Designing a nanobody against an Allokutzneria AMED_5909 family protein

How does a binder cover a greasy patch without stranding the charges beside it? This site on an AMED_5909 family protein from Allokutzneria is mostly helical, and it mixes tryptophan, methionine and alanine with charged and polar side chains that need new partners when water is displaced.

Target sequence: MRVTTWSQAMGVRTLRDAHEAVRQLRPAPDAPLRDWRDFHERSAAVYTQVADVDRGHHHEALYWVNRDTERAHDFAQLIDRAIRGPR

Starting nanobody: QVQLAESGGGLVQPGGSLRLSCSASGGFSGFSIVGWYRQAPGKQRELVASIDLGPSGDTNYADSVKGRFTISRDNVEKRVYLEMNNLKPEDTAVYYCNAPTTRGRYWGQGTQVTVSS

Folding the sequences together gives this model.
Amino acid sequence: MRVTTWSQAMGVRTLRDAHEAVRQLRPAPDAPLRDWRDFHERSAAVYTQVADVDRGHHHEALYWVNRDTERAHDFAQLIDRAIRGPR
Amino acid sequence: QVQLAESGGGLVQPGGSLRLSCSASGGFSGFSIVGWYRQAPGKQRELVASIDLGPSGDTNYADSVKGRFTISRDNVEKRVYLEMNNLKPEDTAVYYCNAPTTRGRYWGQGTQVTVSS
């Protein structure tokens, strides 16, 4: 399944299609911190939706929700420190 | 704890229109994507429409509703809407708004839409 937007990715119905959609929307390694935070927030949303629809992979989808949630939080803290400066 | 509230459902004749509204306690600040979902008796919940709350504002629709439904946001009223036109009996379902966040999953009670002659 090919997607070009996160709104399209919210329509995937299997863990496999979620992985492919998330991969297609992954930012470049050197993208700004905000882009990485936004990626992980949206990836978590996709896996959250899939956890309810792809019942055979419920726990696996939740694993990815939790991982993305932690990464989004980590990037949010990095952004906050960058705005406020070292202290 | 974010609470979602759906409203605007009802009974309409085929060809009729309804506008569903979704509000979140505290507004939609911090949310990335909002989706409208529906579930008819005996069927799985399906995505009807979604909107990216970031600068892109990208939307997506299920094929069965393209051209008839429009999802939108109103930053002033802090609501997300689903405008449903040319309603058909197959649109009969409980409609839910959902705003999956990094803090968890949140489903409201839903709003019933019934399309019957």

Every structure and outcome here is computed by a model, not measured in an assay. Numbering runs sequentially along each chain and follows no antibody scheme. Each candidate is made from the template, the best design so far, and compared with it.

How does S32I/S50E affect predicted recognition of the target?

Prediction: Recognition suffers, and the starting design remains the template. There, S32 in CDR1 hydrogen-bonds to target E41 and rests against R42, while S50 in CDR2 bonds to the backbone of target S7. The candidate docks differently, with I32 against target D74, F75 and L78, and E50 forming salt bridges with target R26, R67 and R71. Attractive new contacts need not make up for leaving the original pose.

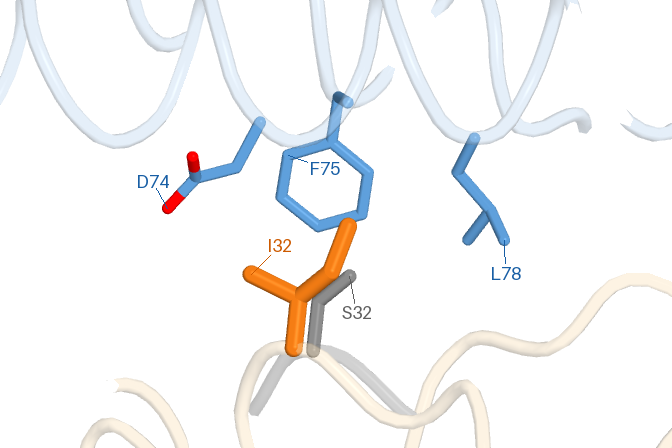
S32I near target D74, F75 and L78, with the old binder laid onto the new pose, the old side chain gray, the new one orange and target residues blue. In every panel, a dashed line is a polar contact in that particular model; the text counts only contacts that most of the models share.

Is D52N expected to improve, impair or maintain binding?

Prediction: It likely impairs binding severely and is dropped. Binder D52 in CDR2 forms a salt bridge with target R42. Asparagine has nearly the same shape but no charge, and the candidate cannot be placed reliably, suggesting that the charge matters.

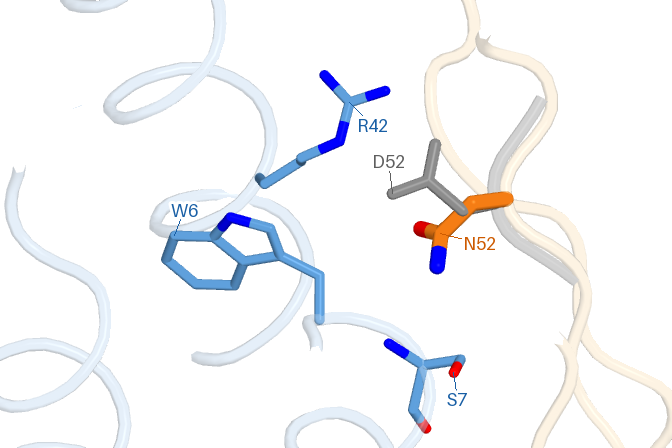
D52N near target W6, S7 and R42, with the candidate laid onto the template's pose.

Which direction does modelled binding move with D52E/T102R?

Prediction: Sharply downward, so the template stays. Binder D52 pairs with target R42, and T102 in CDR3 lies against target E41, but the candidate has no dependable pose. Glutamate may carry the charge too far out, or arginine may be too bulky; the paired mutations leave this unresolved.

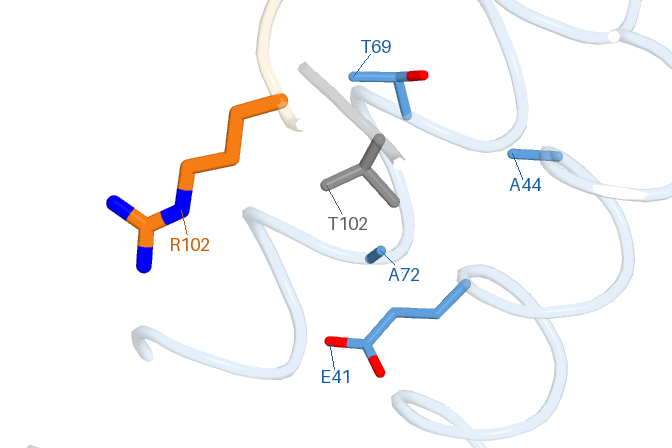
T102R near target E41, A44, T69 and A72, overlaid on the template's pose.

Should I expect S50G to boost binding?

Prediction: No, expect a steep decline; serine stays. Binder S50 touches target S7 and hydrogen-bonds to its backbone. Glycine has no hydroxyl to offer, and the docking becomes uncertain, so this small polar contact may help locate the binder.

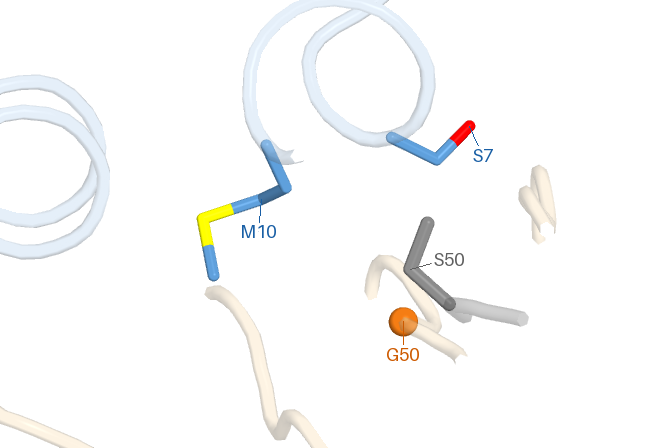
S50G beside target S7 and M10.

If D52G were made, would the predicted binder be stronger or weaker?

Prediction: Much weaker, and it is set aside. Glycine removes the carboxylate that meets target R42, and no convincing pose emerges. As with asparagine, loss of the salt bridge is a plausible cause.

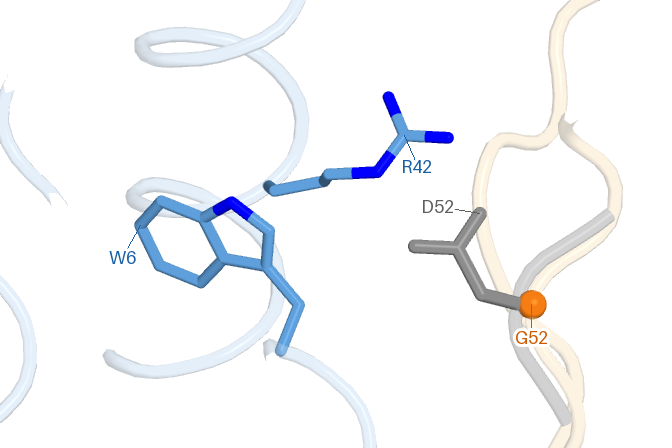
D52G near target W6 and R42, superimposed on the template's pose.

What does I33S do to modelled recognition?

Prediction: Recognition suffers badly, leaving the template unchanged. Binder I33 in CDR1 nestles against target W6, M10 and R42. With serine, the binder's position is unresolved, probably because a short polar side chain cannot cover this largely nonpolar patch.

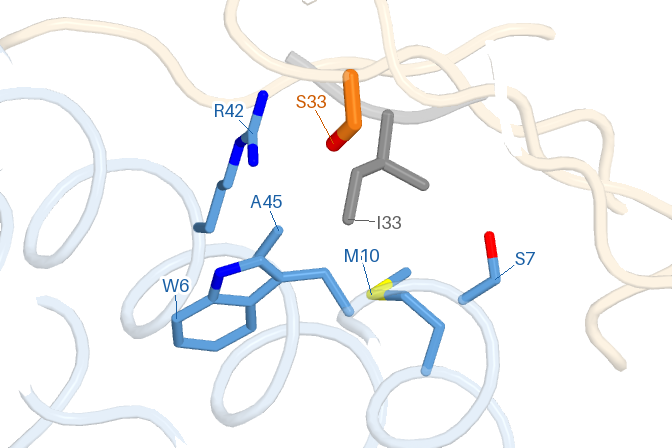
I33S among target W6, S7, M10, R42 and A45.

Would you estimate that I33L improves, impairs or maintains binding?

Prediction: It likely improves binding, and this candidate becomes the template. Leucine meets target W6, M10 and R42 just as isoleucine does, and binder S50 gains contact with target M10. Moving the side chain's branch point outward may give a better fit while preserving its hydrophobic character.

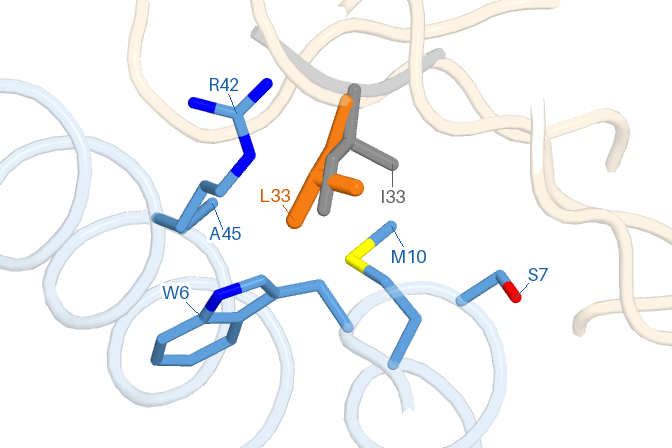
I33L among target W6, S7, M10, R42 and A45.

Which way does predicted binding move with S32Y?

Prediction: Upward, so S32Y joins I33L in the template. Before this mutation, binder S32 only rests against target R42. Tyrosine spreads across target D38, E41 and R42 and hydrogen-bonds to D38, while binder S50 gains packing against target S7. A broad ring with a polar tip seems suited to these residues, which have carbon stems and charged ends.

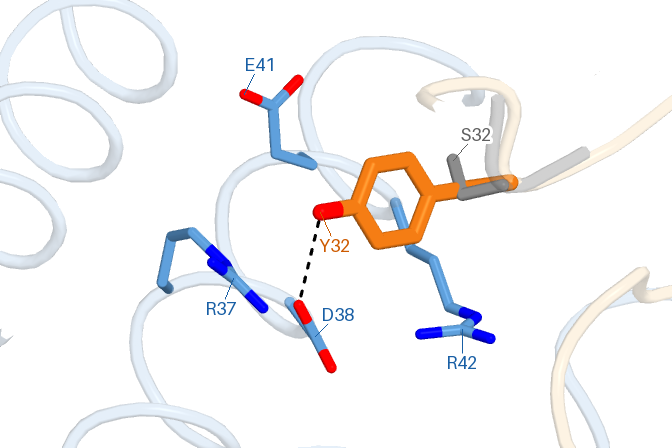
S32Y beside target R37, D38, E41 and R42.

Should I expect a boost from P100Y?

Prediction: No, expect a large decline; proline stays. Either residue at this CDR3 position contacts target M10, A45 and T48. Elsewhere, however, binder L33 loses target W6, and binder Y32 gives up target D38 while gaining a hydrogen bond to the backbone of E41. The larger ring may nudge CDR1 out of its seat.

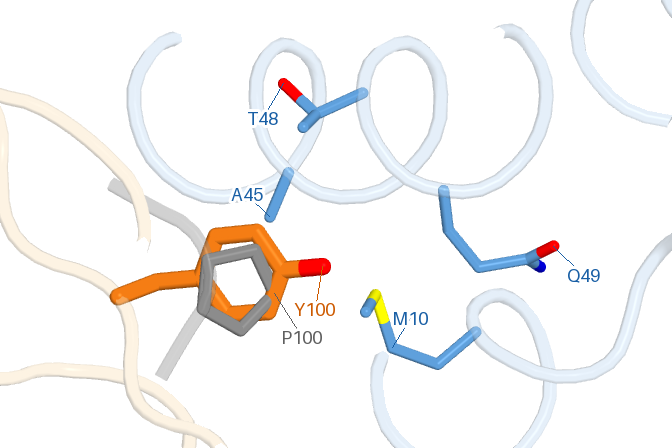
P100Y near target M10, A45, T48 and Q49, with the old binder laid onto the new pose.

With G35Y, would you expect a stronger or weaker binder?

Prediction: Far weaker, so the mutation is discarded. Binder G35 only grazes target M10, and the tyrosine candidate finds no reliable placement. What looks like a gap to fill may have no room for a ring.

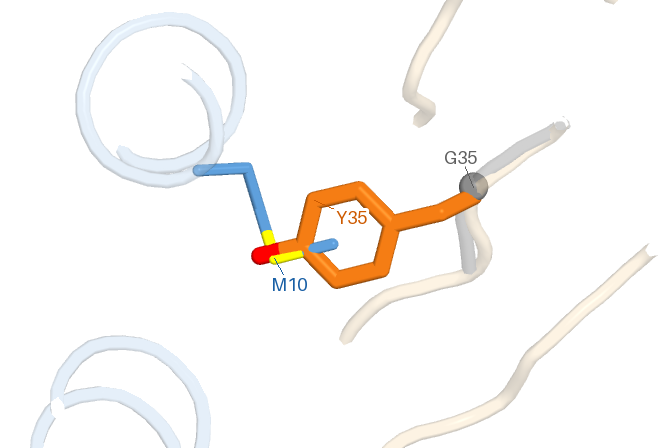
G35Y near target M10, with the candidate laid onto the template's pose.

Could you explain the effect of V34F/P100N on predicted recognition?

Prediction: Recognition suffers greatly, and neither mutation is kept. In the template, V34 brushes target M10, and P100 sits against target M10, A45 and T48. The candidate's docking is uncertain. Added bulk at 34, loss of the rigid nonpolar ring at 100, or both could be responsible.

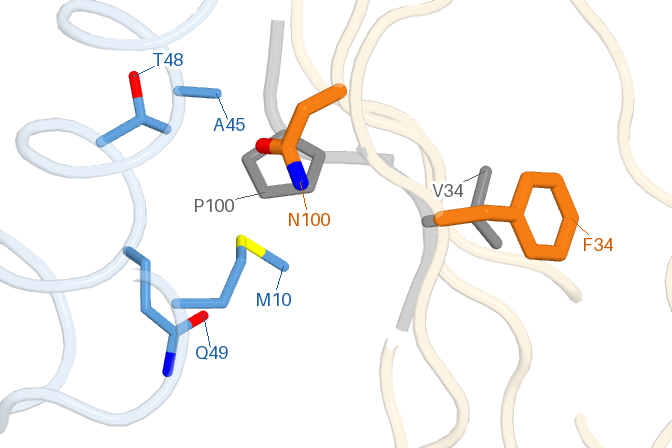
V34F/P100N near target M10, A45, T48 and Q49, overlaid on the template's pose.

Is V34P predicted to improve, impair or maintain binding?

Prediction: It likely impairs binding heavily, so valine stays. Proline makes no lasting target contact, but valine hardly reaches target M10 to begin with. More telling, binder Y32 trades its contacts with target D38 for a hydrogen bond to E41, and binder S50 stops packing against target S7. Proline restricts the backbone and lacks an amide hydrogen, so it may distort the support for its neighbours.

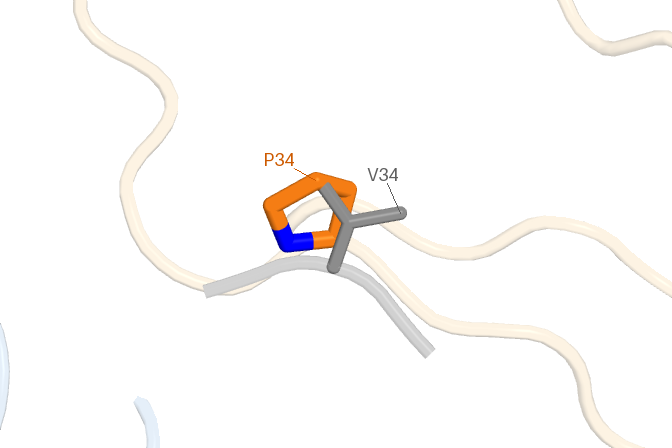
V34P, with no target residue close enough to be drawn.

In which direction does Y32N/T102V move computed binding?

Prediction: Far downward, and the template stands. Binder N32 hydrogen-bonds to target E41 and touches R42, but lacks tyrosine's reach to D38. Binder T102 lies against target E41 and T69, whereas valine holds no consistent contact. The hydrogen bond from framework Y37 to target Q49 also disappears, as does packing between binder S50 and target S7. Neither mutation can be blamed alone.

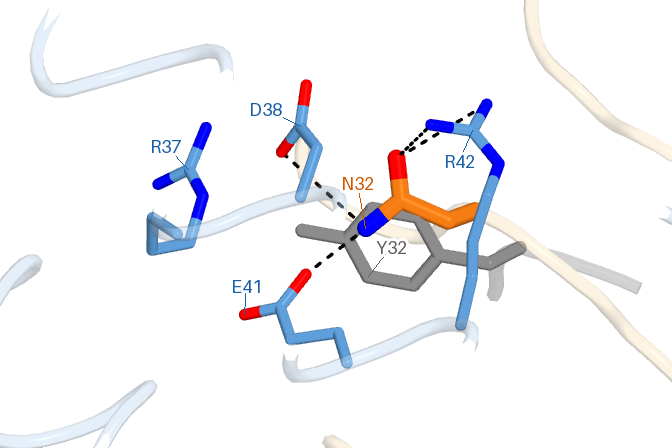
Y32N beside target R37, D38, E41 and R42.

Should I expect D52S to strengthen binding?

Prediction: No, expect a sharp decline; aspartate stays. Serine can hydrogen-bond but cannot replace the salt bridge to target R42, and no trustworthy pose results. Even the improved template appears to depend on this charge pair.

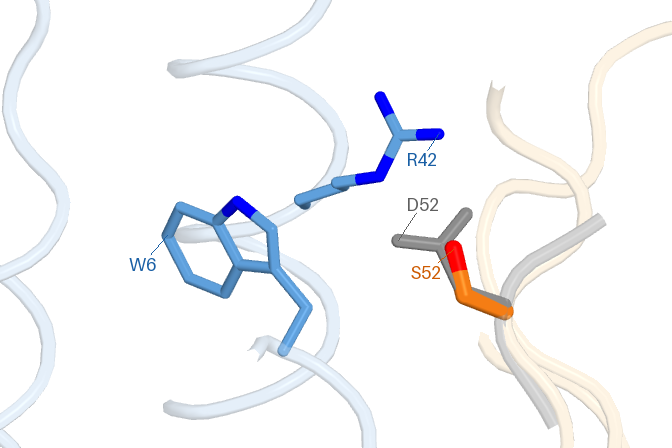
D52S near target W6 and R42, superimposed on the template's pose.

If Y32G were made, would you call the modelled binder stronger or weaker?

Prediction: Much weaker, so tyrosine is retained. Its contacts with target D38, E41 and R42 shrink to a glancing touch on R42, and binder T102 loses target T69. This supports the idea that the ring supplies useful surface, though glycine's flexibility may also contribute.

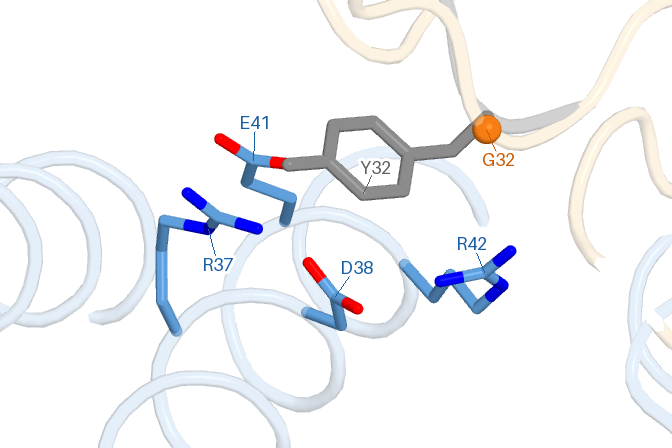
Y32G beside target R37, D38, E41 and R42.

How is recognition expected to respond to P55E/R105N?

Prediction: Recognition improves, and both mutations enter the template. Binder position 55 in CDR2 has no persistent target contact before or after. In CDR3, R105 hydrogen-bonds to target Q49 and forms a salt bridge with the target's own D52; N105 hydrogen-bonds to both and lies against target T48. Binder N98 gains a hydrogen bond to target Q49, and binder D52 adds packing against target R42. In exchange, binder Y32 loses target D38, and binder Y37 no longer packs against target Q49. The shorter asparagine may let CDR3 settle more neatly, but its effect cannot be separated from that of P55E.

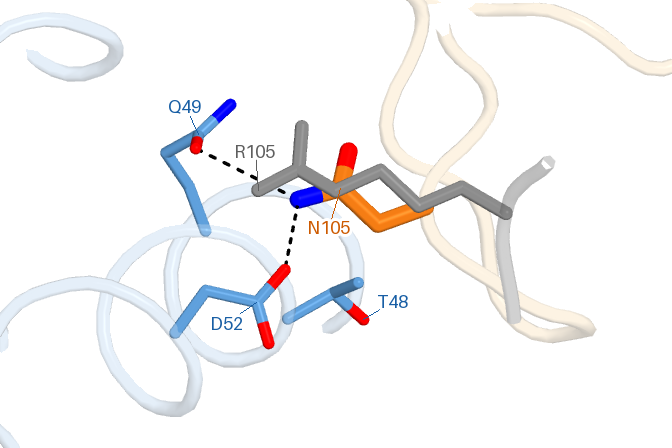
R105N beside target T48, Q49 and D52.

The best design overall carries S32Y/I33L/P55E/R105N. It is predicted to be far better than the start, and its interface is modelled with confidence.

Final sequence: QVQLAESGGGLVQPGGSLRLSCSASGGFSGFYLVGWYRQAPGKQRELVASIDLGESGDTNYADSVKGRFTISRDNVEKRVYLEMNNLKPEDTAVYYCNAPTTRGNYWGQGTQVTVSS

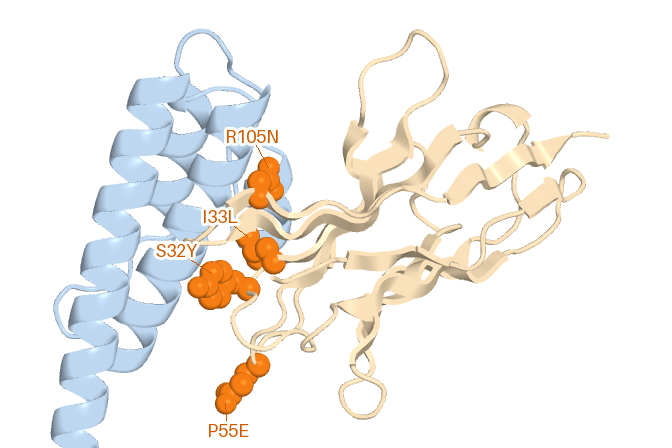
The whole final complex, with the target pale blue, the binder pale orange and side chains that differ from the start shown as orange spheres.

What does this target want from a binder? The predictions favor leucine at 33 against target W6, M10 and R42, aspartate at 52 paired with target R42, and serine at 50 bonded to the backbone of target S7. They favor tyrosine at 32 across target E41 and R42, although its bond to D38 appears dispensable. In CDR3, they favor compact proline at 100 against target M10, A45 and T48, and polar partners for target Q49 and D52, with asparagine at 105 supported only alongside P55E.

They disfavor removing the binder's charge at 52, cutting back the side chains at 32, 33 or 50, putting tyrosine at 35 or 100, and placing proline at 34. Positions that scarcely touch the target deserve care too, since they may hold the contacting residues in place.